User: The target is a DUF302 domain-containing protein from Bacteroidota.

Target sequence: MNTGNYYFSTRINGTFEEGEARLREALQAESFGIVSEIDFKSKMQEKLGATIRPYKILGACQVQSAFKALQHEPFIGLLMPCNTVIRESEDGVIEIAVVDTMMTMATVKNADLKCIADEVRLKLQKVILRIEGELE

Starting minibinder: NNSDSARREIRRLFRRMLRLLEELFELARRRRDEGDDEFAEEVFEILRQQSNQMVQFYQAFKNDEDLEEIIARMRDQIEFLEALLAALQ

Backbone model:
């Protein structure tokens, strides 16, 4: 697991489709549902006629955590869902990243959301570890 | 061989840390729900720091750094988390 200033990430071998399947399985195993999906390769081709390497955003949500958050912070939807990214790098390796919810906690001064964000952060770290084969 | 054994041990300790952190997060959350805000905030801060340390151990492990030192430090952190869990129950 690699740590950036706003994300946790990993690099994996295989096809983009295999990597996406692994991301979806890992999210489901940690009780995340996919509530949004953006295919930027298709979008750039459609809107600009431009070709880029495969790049998808999957918006992930734990329903119970989202329900609590909506009850306690009226504009929390600006920081939800938890975005995840799968992309193909220039060397053909598949990269997967998840958001570090510690950033969202720093911008929302609401104690009820702190524990939600901390729990979700641990679950998103576990998503990366599952993709790396470190969890059963 | 020794390197493979050390890597298996690190993965085992890492899974143990994750289970301890999840249990401590659950305990802190329950105390927050019961209205003990000051207690819960102190525990969340500790657990956030412990999670950051766990990620650093994992990065050191993936970079093939000193595996025996990593094991020793992970065992120390597990002992701390186990003592914290016992004290807070």
């Amino acid at each position: 697991m690699n740590t950036g200033n706003y994300y946790f990430s990993t690099r994996i071998n295989g096809t983009f489709e295999e990597g996406e399947a692994r991301l979806r399985e890992a999210l489901q195993a940690e009780s995340f549902g996919i509530v949004s999906e953006i295919d930027f390769k298709s979008k750039m081709q459609e809107k600009l006629g431009a070709t880029i390497r495969p790049y998808k955003i999957l918006g992930a949500c734990q329903v119970q955590s989202a329900f609590k958050a909506l009850q306690h912070e009226p504009f929390i939807g600006l920081l939800m869902p938890c975005n995840t990214v799968i992309r193909e790098s220039e060397d053909g390796v598949i990269e997967i990243a998840v958001v570090d919810t510690m950033m969202t906690m720093a911008t929302v001064k609401n104690a009820d959301l702190k524990c939600i964000a901390d729990e979700v952060r641990l679950k998103l770290q576990k998503v990366i570890l599952r993709i790396e084969g470190e969890l059963e | 061989n020794n390197s493979d054994s050390a890597r298996r041990e690190i993965r085992r300790l890492f899974r143990r840390m994750l289970r301890l952190l999840e249990e401590l997060f659950e305990l802190a959350r329950r105390r927050r729900d019961e209205g003990d805000d000051e207690f819960a905030e102190e525990v969340f801060e500790i657990l956030r720091q412990q999670s950051n340390q766990m990620v650093q151990f994992y990065q050191a492990f993936k970079n093939d750094e000193d595996l025996e030192e990593i094991i020793a430090r992970m065992r120390d952190q597990i002992e701390f988390l186990e003592a914290l869990l016992a004290a807070l129950q």

All structures and binding changes here are computed predictions, not measurements.

Quick check on E22H with R29A: predicted gain, loss, or wash?

Reply: Loss. In the parent, helix 1's Glu22 forms salt bridges with target Lys123 and Lys126, and binder Arg29 with target Glu119. The variant cannot be placed reliably, perhaps because both charges are gone.

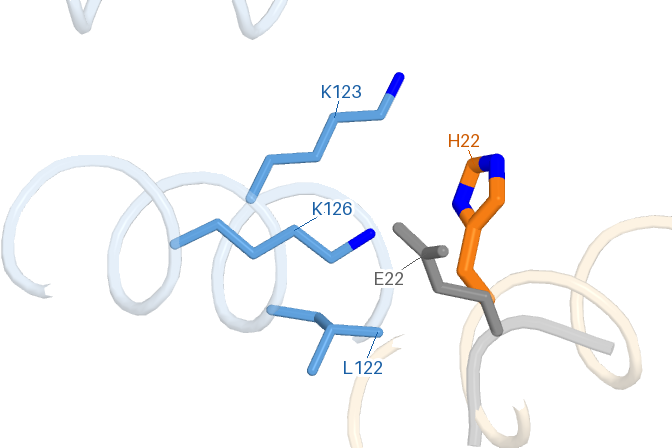
E22H near target Leu122, Lys123 and Lys126, with the old side chain gray, the new orange and target residues blue. The close-ups each come from a single predicted structure, whose polar contacts are dashed; the description keeps to bonds found in a majority of the models.

User: Are R11W and E22W likely to make the binder stickier?

Reply: No, likely less sticky, and the binding position is uncertain. Tryptophan can replace neither helix 1 Arg11's salt bridge to target Glu134 nor Glu22's to the target lysines.

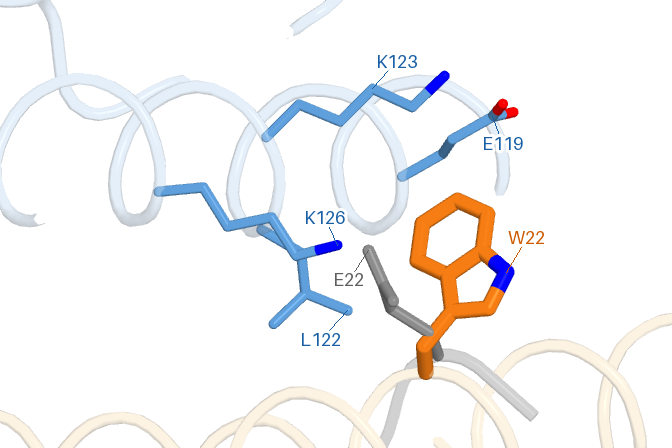
E22W near target Glu119, Leu122, Lys123 and Lys126.

User: Say we engineer in F25W and S51A. Gain, loss, or no real change?

Reply: A predicted loss, with no dependable bound structure. Helix 1's Phe25 rests against target Asp118, Glu119 and Leu122, where tryptophan may be too bulky. Alanine also lacks the hydroxyl through which helix 2's Ser51 hydrogen-bonds to target Arg121 and Gln125.

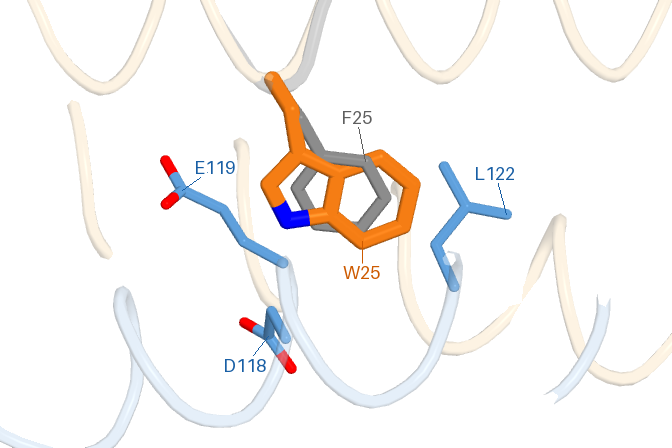
F25W near target Asp118, Glu119 and Leu122.

User: Do S51N and N52D weaken predicted binding?

Reply: No, they strengthen it greatly. On helix 2, Asn51 keeps the hydrogen bond to target Gln125 but not Arg121, while Asp52 turns its own hydrogen bond with Arg121 into a salt bridge. Binder Gln59 gains a hydrogen bond to target Thr3. Charge pairing plausibly helps, though neither replacement appears alone. This becomes the parent.

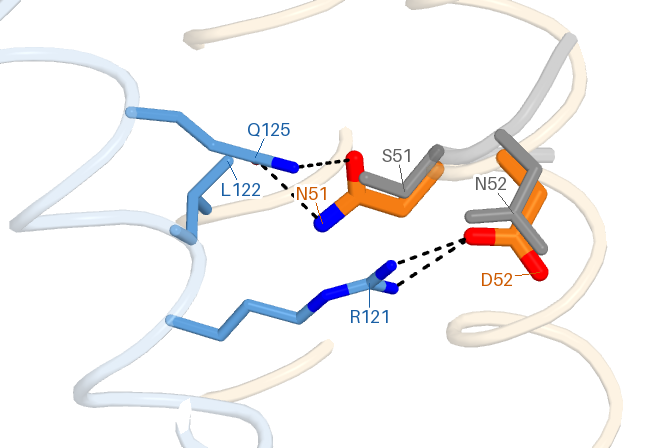
S51N and N52D near target Arg121, Leu122 and Gln125.

User: R32Q with Y58L: predicted gain, loss, or wash?

Reply: Loss. Helix 1's Arg32 has a salt bridge to target Asp112, which glutamine only grazes. Helix 2's Tyr58 lies against target Met1 and Leu129 and hydrogen-bonds to Glu132 and Glu134; leucine, smaller and lacking a hydroxyl, just brushes Met1. Either could be costly.

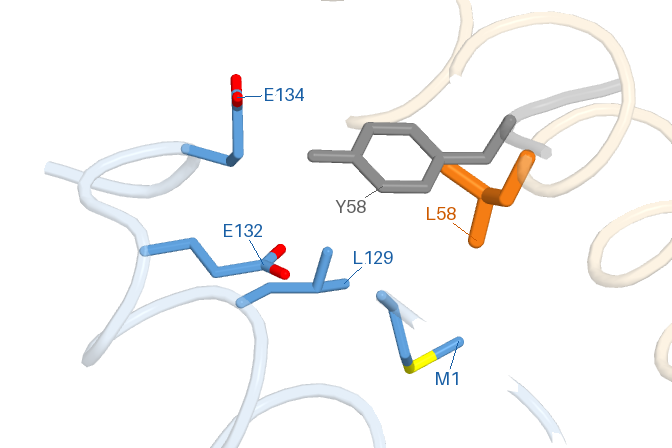
Y58L near target Met1, Leu129, Glu132 and Glu134.

User: Are N51Q and Y58K likely to make it stickier?

Reply: No, likely far less sticky, with no trustworthy placement. Glutamine may be too long for Asn51's hydrogen bond to target Gln125. Lysine could complement the target glutamates near binder position 58 but, like leucine, lacks tyrosine's ring and hydroxyl.

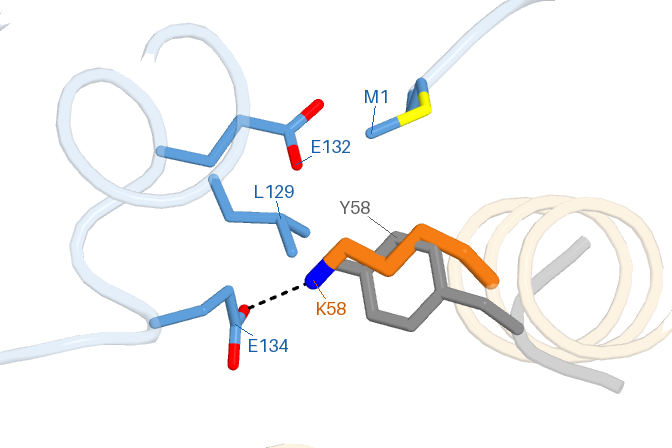
Y58K near target Met1, Leu129, Glu132 and Glu134.

User: Say we introduce R15Y and R48W. What changes?

Reply: A large predicted loss, and the docking is uncertain. Helix 1's Arg15 only skims target Glu134 and Leu135. Helix 2's Arg48 seems to have more at stake, lying against target Met102 and forming a salt bridge with Asp118 that tryptophan cannot make.

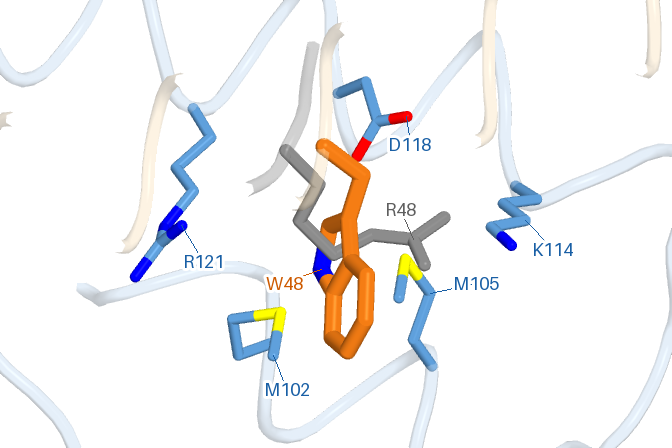
R48W near target Met102, Met105, Lys114, Asp118 and Arg121.

User: Do E22R and M54Y weaken predicted binding?

Reply: Yes, greatly, leaving no reliable bound model. Arginine at binder position 22 brings positive charge toward target Lys123 and Lys126, probably repelling them. Helix 2's Met54 has only glancing contact with target Leu122 and Gln125, though tyrosine might crowd them.

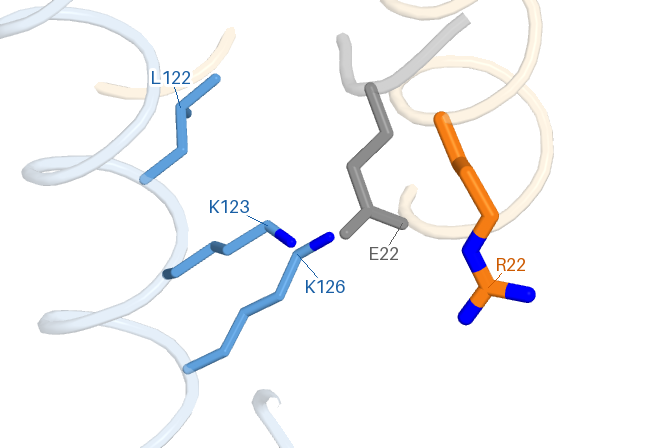
E22R near target Leu122, Lys123 and Lys126.

User: R11S with R48A: predicted gain, loss, or wash?

Reply: A large loss. Binder Ser11 hydrogen-bonds to target Glu134, but the salt bridge is gone. Ala48 loses target Met102 and the salt bridge to Asp118. These acidic sites seem to favor long, positive partners.

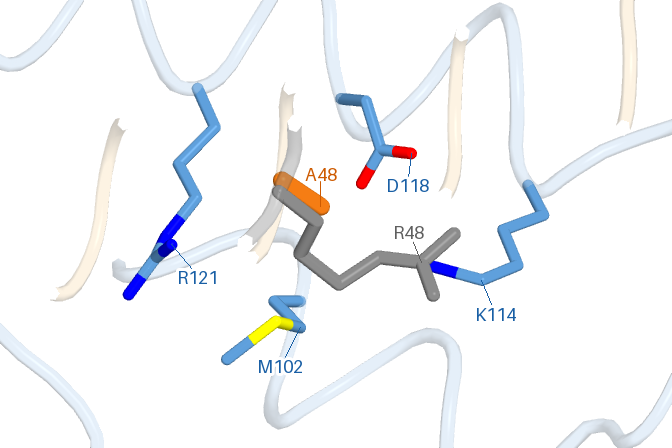
R48A near target Met102, Lys114, Asp118 and Arg121.

User: Are E26R and V43I likely to make it stickier?

Reply: Yes, likely stickier. Neither position 26 on helix 1 nor 43 on helix 2 consistently touches the target, before or after, so contacts don't explain it. Both replacements join the parent.

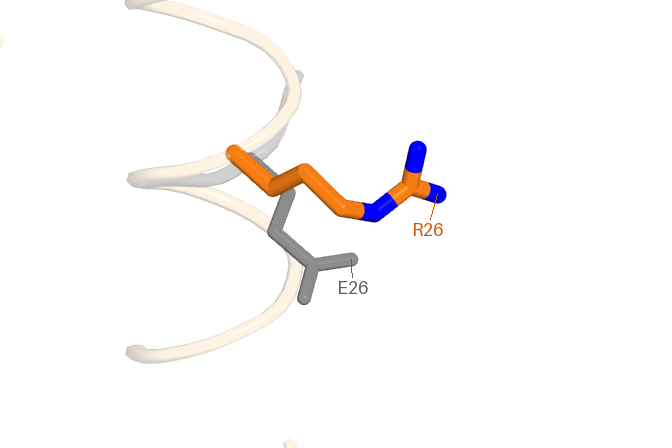
E26R, with no target residue close enough to draw.

User: Say we add F44A and Q77D. Gain, loss, or no real change?

Reply: No real change is predicted. Helix 2's Phe44 sits against target Cys115 and Asp118, while alanine only brushes Asp118. Binder Phe25 and Tyr58 also shed contacts, but a new salt bridge from binder Glu41 to target Lys114 may compensate. Position 77, on helix 3, stays off the interface. The parent stands.

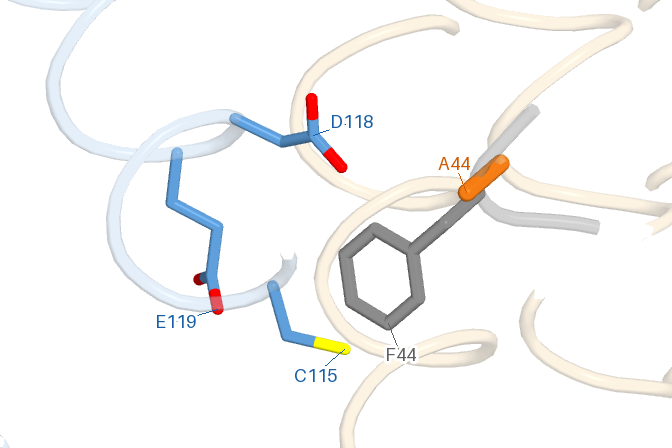
F44A near target Cys115, Asp118 and Glu119.

User: Do E22I and Q59F weaken predicted binding?

Reply: Yes, greatly. Binder Ile22 still touches target Lys126 but forms no salt bridges. On helix 2, Phe59 loses glutamine's hydrogen bond to target Thr3 and finds no lasting partner. Nonpolar side chains seem ill-suited to these polar sites.

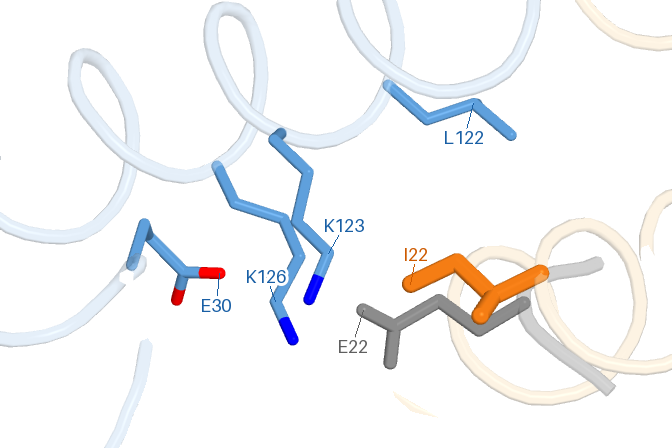
E22I near target Glu30, Leu122, Lys123 and Lys126.

User: S5R with D33E: predicted gain, loss, or wash?

Reply: Wash. On helix 1, position 5 stays clear of the target. The longer Glu33 reaches target Lys68, which aspartate doesn't, but this salt bridge brings no evident benefit. Neither is kept.

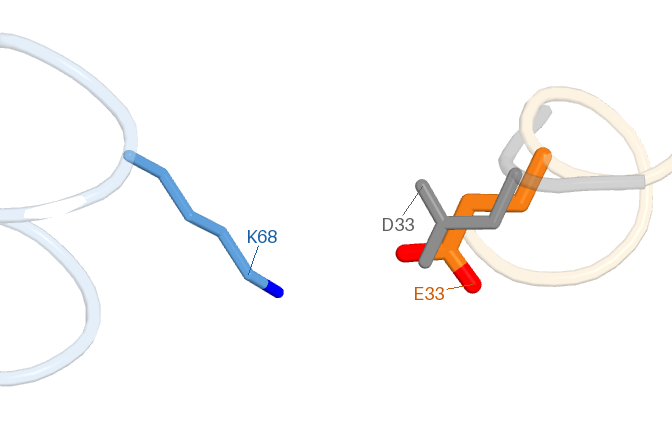
D33E near target Lys68.

User: Are L18I and L24G likely to make it stickier?

Reply: Yes, likely stickier. On helix 1, Leu18 contacts target Leu129, whereas Ile18 leans on Lys126. Position 24 stays off the interface. Binder Arg48 gains contact with target Lys114, despite their like charges, and binder Tyr58 loses its hydrogen bond to target Glu134. Glycine usually destabilizes helices, so the cause is unclear. This becomes the parent.

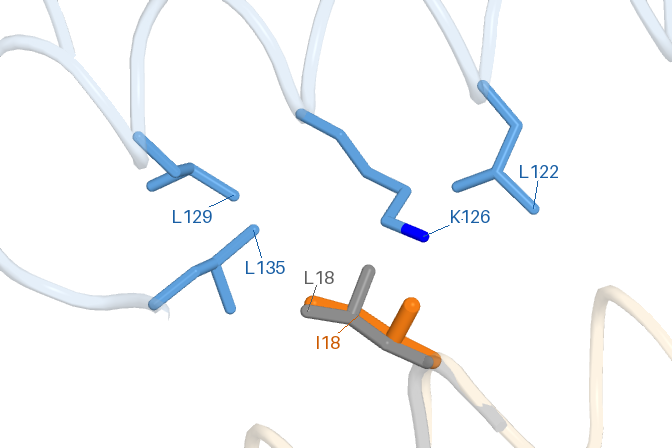
L18I near target Leu122, Lys126, Leu129 and Leu135.

User: Say we introduce N1S and A40L. What changes?

Reply: A predicted loss. Neither the binder's first residue nor helix 2's position 40 holds a target contact, before or after. Binder Phe44 and Arg48 slip from target Asp118 and Lys114 respectively, so the effect may be indirect.

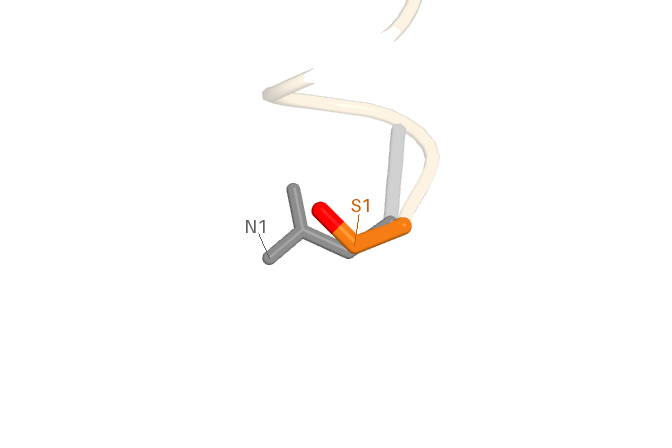
N1S, with no target residue close enough to draw.

User: Do D33E and R73L weaken predicted binding?

Reply: No, binding looks unaffected. Binder Glu33 now only grazes target Lys68, suggesting a loose pairing, and helix 3's position 73 stays off the interface. The parent stands.

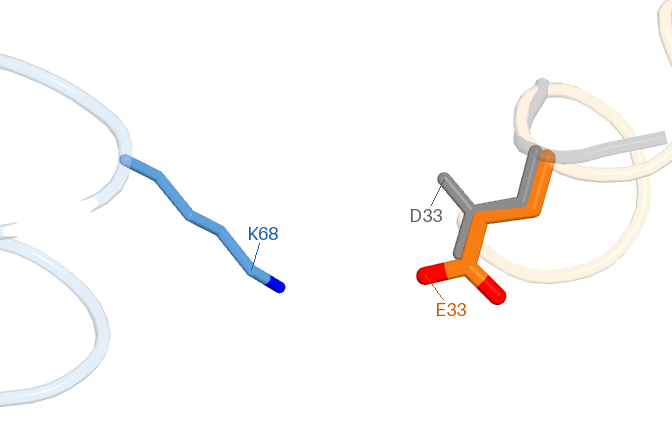
D33E near target Lys68.

User: Which design is best overall, and what does this target want?

Reply: The best carries L18I, L24G, E26R, V43I, S51N and N52D. It is predicted to bind far better than the start, through a confidently modelled interface.

Final sequence: NNSDSARREIRRLFRRMIRLLEEGFRLARRRRDEGDDEFAEEIFEILRQQNDQMVQFYQAFKNDEDLEEIIARMRDQIEFLEALLAALQ

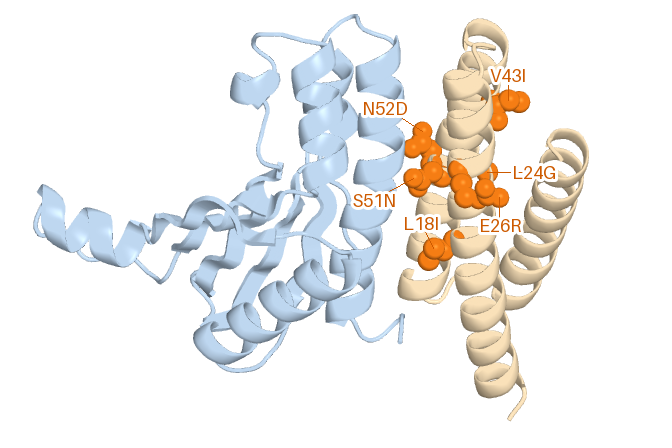
The final complex, target pale blue and binder pale orange, with side chains that differ from the start as orange spheres.

The predictions favor complementary charges along binder helices 1 and 2, though replacements come in pairs, so individual roles are inferred. Acidic binder residues suit position 22, facing target Lys123 and Lys126, and position 52, facing Arg121. Arginines suit binder positions 11, 29, 32 and 48, facing target Glu134, Glu119, Asp112 and Asp118 respectively.

Among these charges, the favored design sets Phe25 against target Leu122, and Tyr58's ring against target Met1 and Leu129, its hydroxyl near Glu132. Binder Asn51 and Gln59 supply hydrogen bonds to target Gln125 and Thr3.

The predictions argue against removing the charge at binder positions 22 or 48, replacing Tyr58 with leucine or lysine, or enlarging Phe25. Phe44 looks more dispensable, and reaching for target Lys68 offers no clear gain.